# Substitutions in a minibinder against a Bacillales ABC transporter

Target, an ABC transporter from Bacillales: MNPAARNQMRREVQVIFQHPSSSLNPCWPVSKIITEPLKNRSQEALPPFLREVSHSEKAMAGRLLEMVGLHPSLIDRVPRQLSGGQQQRVAIARAVSVQPALIICDEPTASLDLSVQSQILQLLKHLQEQCQISYLFISHRLETVYWISDRILTFHEGRLADSFPCGELWDADRHAATLQLIESCR

Starting minibinder: MKKSRREKAQEVLEEIAESLSDAKDALEDIKAYIKNGEPVVAMIHTDKILKAIIESLGAILKS

Co-folded model of the target and the binder:
């Protein structure tokens, strides 16, 4: 992939991983981590939510922290000074910073305790609606995907088993593997 | 008749090609869902190859 195509891809697609500690540079403060995708961008290319604070990296970082429900005082912290939930919110802030067309969420709550999982899912839903971002959400938990998604795809033995709108979850006409998954959640 | 190592290798490559084709078909469907007003698409028990492609994309985007 040539450099120009890679830069366009970085503007339009972002990824959130299950373990934020593996994706956050441990030597960088939060301000640098979450604004790194914005590097070398013109002021006119900035998302609307950053334009009034575009005068400094720290001002933009503060805005991004507020968007993910973190206090701007965390701006100078490094990842080891953050909880797992705070690290994941930092990873989300980094992903949202460029207002991408798509965020691929790879098990984004699987490593968190249940109360924190709920908070992260609510945050992701809010950001999706506010920033008009699409998600490709990977999870093994039906309850999670039922709550956040518009459409659910189930796979069995490496093949697509079913595809249906979330509101049709209880339709009886499903692949046997999908029915088994649904039954295990009742 | 016993299968040669070449025949076994060909079978492995054919299984990989089918998995890539299935993943491509799923991604084309997802593109259509998003275009038609379903911006959040979830995948449960994702194919190993599709997940590996997504992980590789993530590594490329971080560099």
């Amino acid at each position: 992939m040539n450099p120009a195509a890679r830069n366009q891809m970085r503007r339009e697609v972002q990824v959130i991983f299950q373990h934020p500690s593996s994706s956050l540079n441990p030597c960088w403060p939060v301000s640098k981590i979450i604004t790194e995708p914005l590097k070398n961008r013109s002021q006119e290319a900035l998302p609307p939510f950053l334009r009034e604070v575009s005068h400094s990296e720290k001002a933009m970082a503060g805005r991004l922290l507020e968007m993910v429900g973190l206090h701007p005082s965390l701006i100078d912290r490094v990842p080891r000074q953050l909880s797992g939930g705070q690290q994941q919110r930092v990873a989300i802030a980094r992903a949202v910073s460029v207002q991408p067309a798509l965020i691929i969420c790879d098990e984004p709550t699987a490593s968190l305790d249940l109360s924190v999982q709920s908070q992260i899912l609510q945050l992701l839903k809010h950001l999706q609606e506010q920033c008009q971002i699409s998600y490709l959400f990977i999870s093994h938990r039906l309850e999670t995907v039922y709550w956040i998604s518009d459409r659910i795809l189930t796979f069995h033995e490496g093949r697509l088993a079913d595809s249906f709108p979330c509101g049709e979850l209880w339709d009886a006409d499903r692949h046997a593997a999908t029915l088994q998954l649904i039954e295990s959640c009742r | 008749m016993k299968k040669s190592r070449r025949e076994k290798a060909q079978e492995v490559l054919e299984e990989i090609a089918e998995s890539l084709s299935d993943a491509k078909d799923a991604l084309e469907d997802i593109k259509a869902y998003i275009k038609n007003g379903e911006p959040v698409v979830a995948m449960i028990h994702t194919d190993k190859i599709l997940k590996a492609i997504i992980e590789s994309l993530g590594a490329i985007l971080k560099s």

Every structure here was computed, and every binding outcome is a prediction from a modeled interface rather than a measurement.

## I30Y and A42F

Introducing I30Y and A42F into the starting binder was predicted to diminish binding. In this parent, I30 in helix 2 touched target L153, while A42, on the binder's strand, met target V145 and formed backbone hydrogen bonds with target R151 and L153. The design could not be placed reliably, perhaps because an aromatic ring overfilled either site.

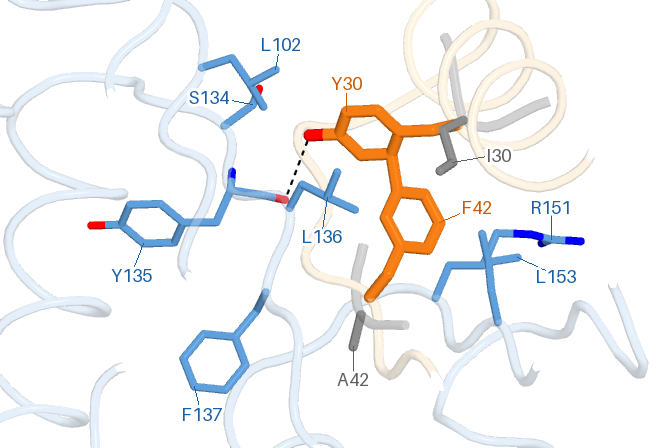
I30Y and A42F near target L136, F137 and L153, with old side chains gray, new ones orange and target residues blue. In every panel, a dashed line is a polar contact in that particular model; the text counts only contacts that most of the models share.

## Y33R and D47F

Computed binding went down with Y33R and D47F. Y33 in helix 2 had rested against target R151 and L153 and hydrogen-bonded to target S163; loop residue D47 had touched target G158. The new arrangement was uncertain, though arginine beside target R151 could cause repulsion.

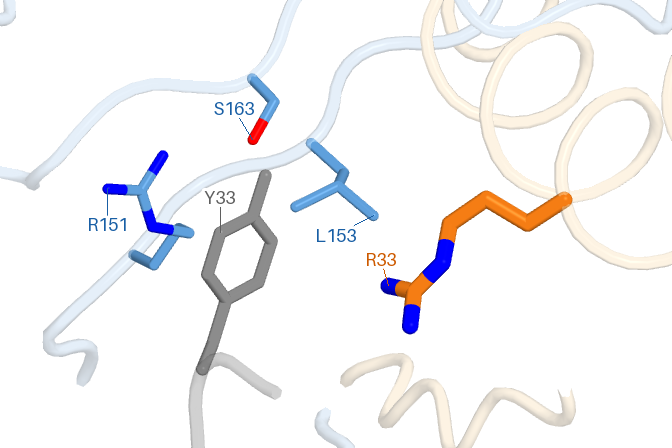
Y33R overlaid on the parent's pose, beside target R151, L153 and S163.

## E38R and G58A

Together, E38R and G58A were predicted to diminish binding. The binder's loop residue E38 had formed a salt bridge with target R151, whereas G58 in helix 3 only grazed target V15 and F17. No dependable model emerged, but reversing the charge would presumably break that bridge.

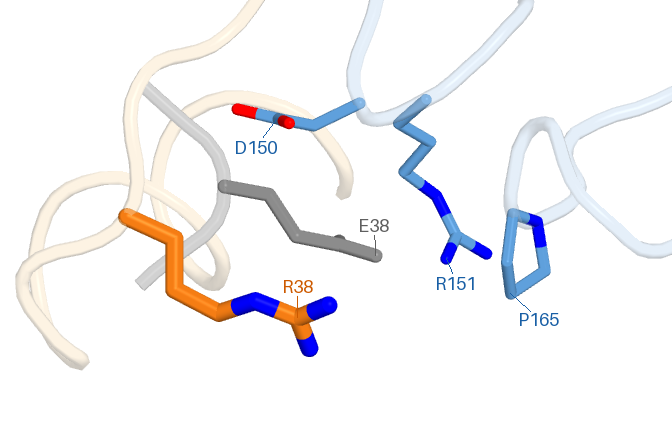
E38R with target D150, R151 and P165.

## D22L and L57E

With D22L and L57E, computed binding fell. D22 in helix 2 had no consistent partner, and L57 in helix 3 brushed target V13 and I104. The new contacts were unresolved, although glutamate probably suited those nonpolar neighbors poorly.

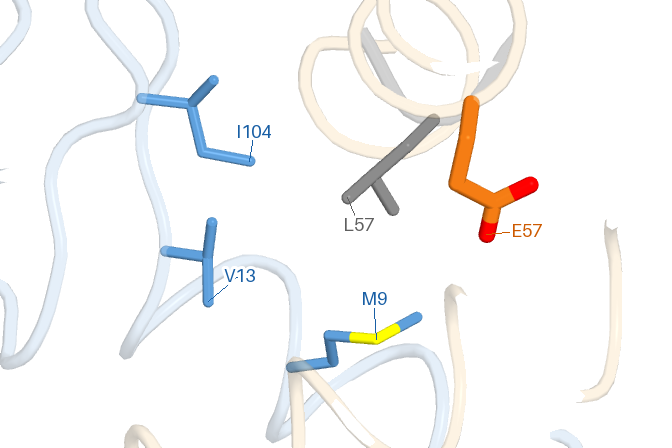
L57E near target M9, V13 and I104.

## D22S and A42R

Pairing D22S with A42R lowered computed binding. Binder D22 had no steady contact to lose, but A42 lay where the binder's strand paired with the target's. A long, charged arginine may not fit there, though no trustworthy pose was available to confirm this.

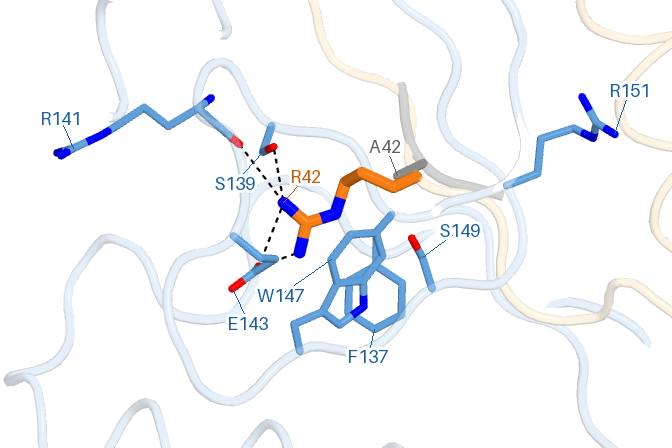
A42R among target F137, S139, S149 and R151.

## M43F and I44L

The strand substitutions M43F and I44L were predicted to boost binding. F43 kept methionine's contacts with target L136 and F155 and added target I138 and L153, suggesting that the ring filled this hydrophobic patch better. L44 retained target H140 and L142 and gained T154, but lost other packing and a backbone hydrogen bond to target F155. Their separate effects were unclear, and both entered the new parent.

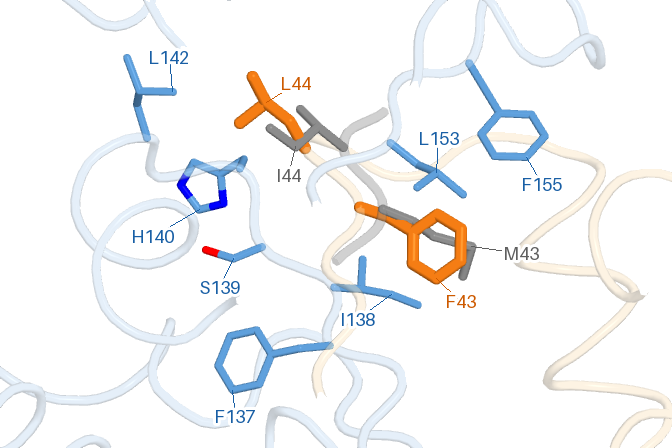
M43F and I44L with target I138, H140, L142, L153 and F155.

## Y33L and A42E

Computed binding dropped sharply with Y33L and A42E. Leucine lacked the hydroxyl that binder Y33 could offer target S163, and glutamate put a charge where binder A42 had nestled against target F137 and V145. Either might explain why the design found no convincing placement.

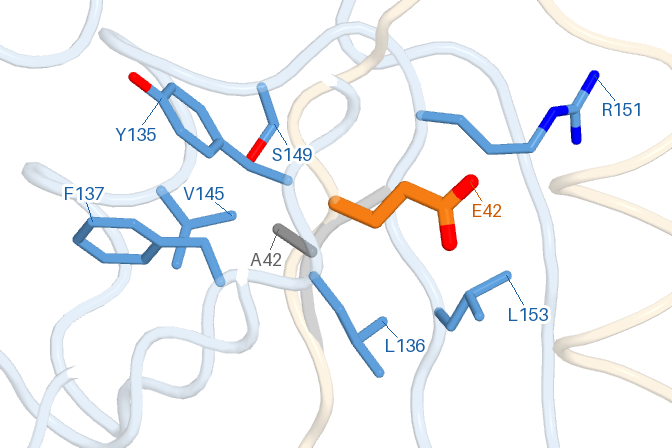
A42E near target F137, V145 and L153.

## V40E and I49A

V40E with I49A was predicted to diminish binding greatly. On the strand, V40 had fitted against target Q128, Y135, I148 and S149, while I49 in helix 3 scarcely reached target G158. The resulting geometry was uncertain, but partly burying a charge at position 40 would probably be costly.

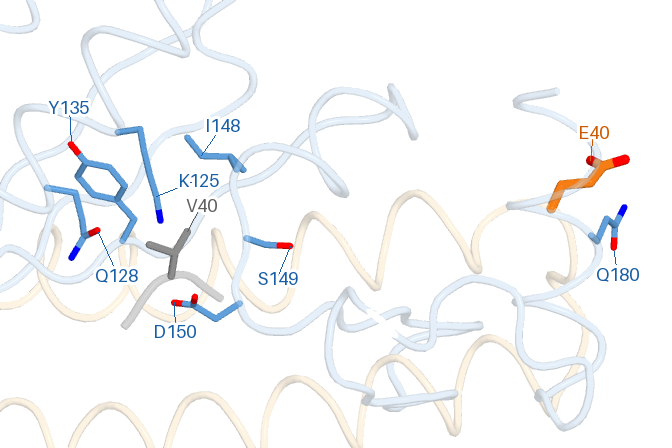
V40E superimposed on the parent's pose, near target Q128, Y135, I148 and S149.

## E11A and I34T

A steep fall in computed binding followed E11A and I34T. E11 in helix 1 had only skimmed target Q8, as I34 in helix 2 had target S134. The design had no reliable pose, and such light contacts did not explain the loss.

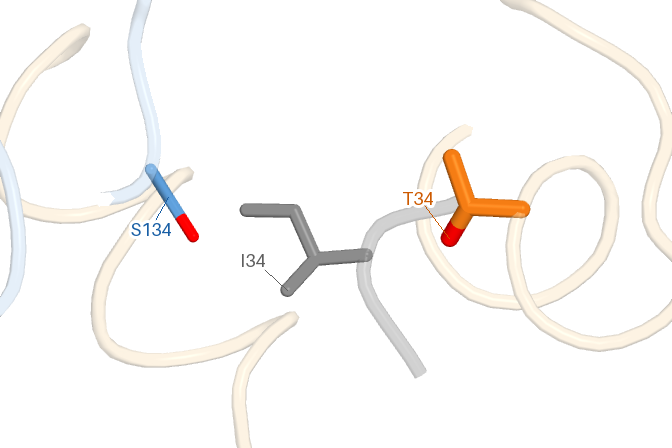
I34T laid onto the parent's pose beside target S134.

## V40K and F43M

Combining V40K with the reversion F43M sent computed binding down. Lysine, like glutamate, may have suited valine's niche by target Y135 and I148 poorly, while methionine probably surrendered some of the ring's packing. The model was too uncertain to confirm either idea.

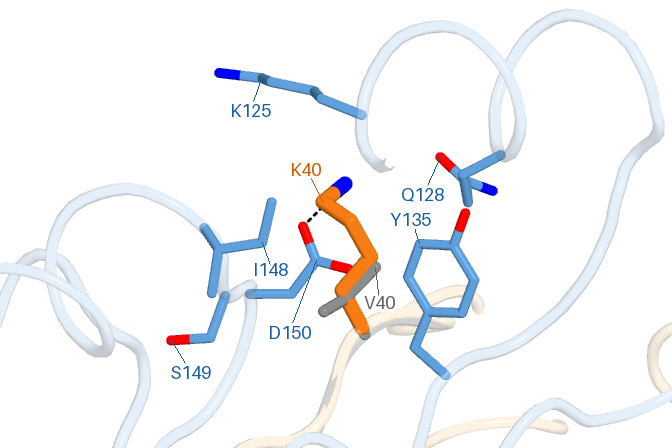
V40K among target K125, Q128, Y135 and I148.

## Y33T and H45M

Y33T and H45M left computed binding essentially unchanged. Binder T33 kept target L153 but lost the contacts with target R151 and S163. In the loop after the strand, M45 preserved histidine's backbone hydrogen bond to target S139 and packing against target H140 and L181, adding C185. Gains may have offset losses, and neither substitution was kept.

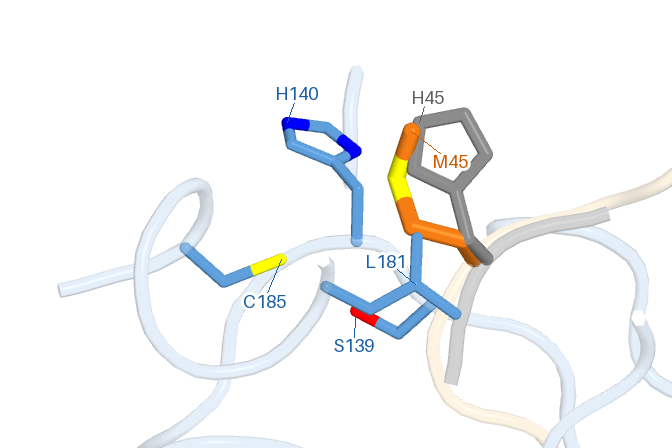
H45M with target S139, H140, L181 and C185.

## L44E and D47I

The design carrying L44E and D47I was predicted to bind far more weakly. Binder L44 had lain against target H140, L142 and T154, and binder D47 had hydrogen-bonded to the backbone of target G158. Although the new contacts were unknown, glutamate plausibly spoiled the packing, and isoleucine's side chain could not supply that bond.

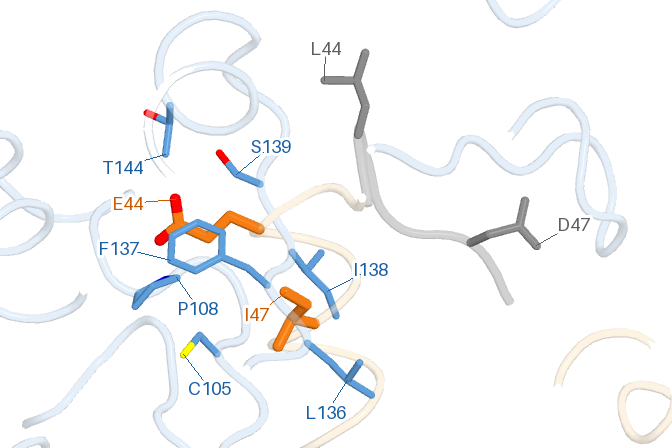
L44E and D47I overlaid on the parent's pose, with target L136, F137, I138 and S139.

## S19E and A26I

Computed binding went up greatly with S19E and A26I. In helix 1, E19 settled against target M1, which serine had hardly reached. In helix 2, I26 extended alanine's contact with target F155 to L153 and L160. Fuller packing at either site may have helped, and both substitutions were carried forward.

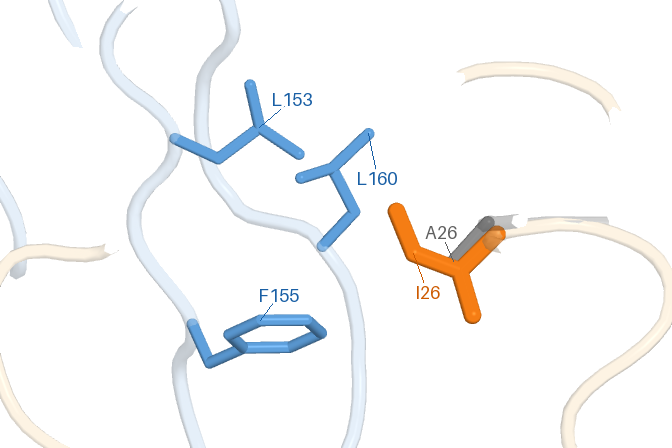
A26I beside target L153, F155 and L160.

## I26V and V41L

I26V and V41L were predicted to boost binding. Binder V26 touched only target F155, while strand residue L41 kept its backbone hydrogen bonds and contact with target L153, adding target L136 and R151. Leucine may have covered this surface well enough to make isoleucine's reach unnecessary. This design became the parent.

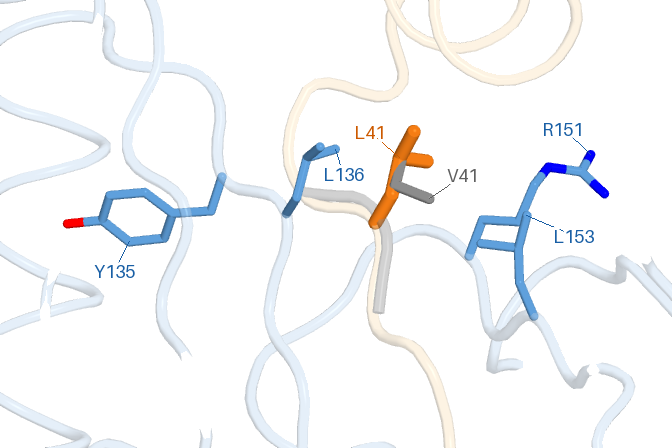
V41L with target Y135, L136, R151 and L153.

## H45N and I49E

With H45N and I49E, computed binding went down steeply. Binder N45 gained packing and a hydrogen bond with target F155 but lost target H140 and L181, which both histidine and methionine had touched. Binder E49 lost isoleucine's contact with target F155. The lost packing may have outweighed the gains, and the parent was retained.

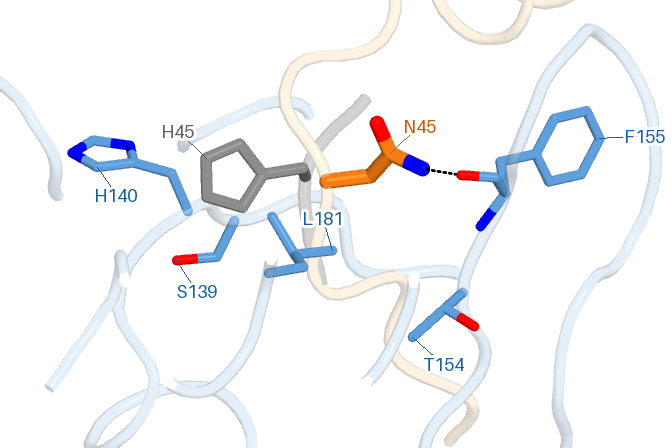
H45N near target S139, H140, F155 and L181.

## The resulting design

The best design carried S19E, A26V, V41L, M43F and I44L, and was predicted to bind far better than the start, with a confidently modeled interface.

Its sequence: MKKSRREKAQEVLEEIAEELSDAKDVLEDIKAYIKNGEPVLAFLHTDKILKAIIESLGAILKS

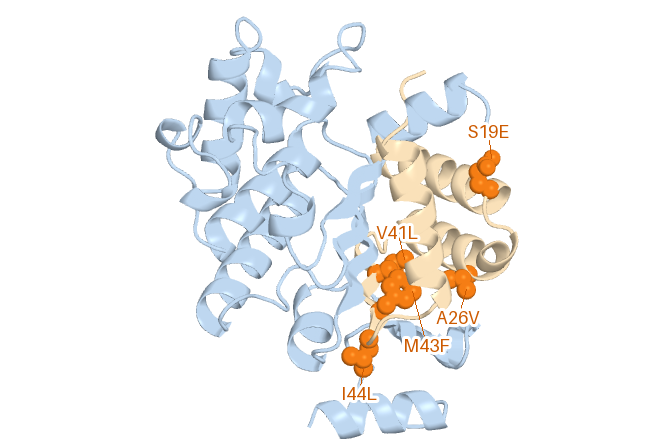
The final complex, with the target pale blue, the binder pale orange and side chains that differ from the start as orange spheres.

## What this target wants from a binder

The predictions favored a hydrophobic binder strand at positions 40–44, hydrogen-bonded through its backbone to target Y135–S139 and D150–L153. The preferred side chains were valine at 40, a small alanine at 42, phenylalanine at 43 and leucines at 41 and 44.

Around that strand, they favored a branched nonpolar residue at binder position 26 against target F155, glutamate at 19 by target M1, glutamate at 38 opposite target R151, and histidine or methionine at 45 against target H140 and L181.

They disfavored designs with charges at binder positions 40, 42, 44, 49 or 57, bulk at 42, a positive charge at 38, or a hydrophobic replacement for D47. Because substitutions came in pairs, each single-position preference remains an inference.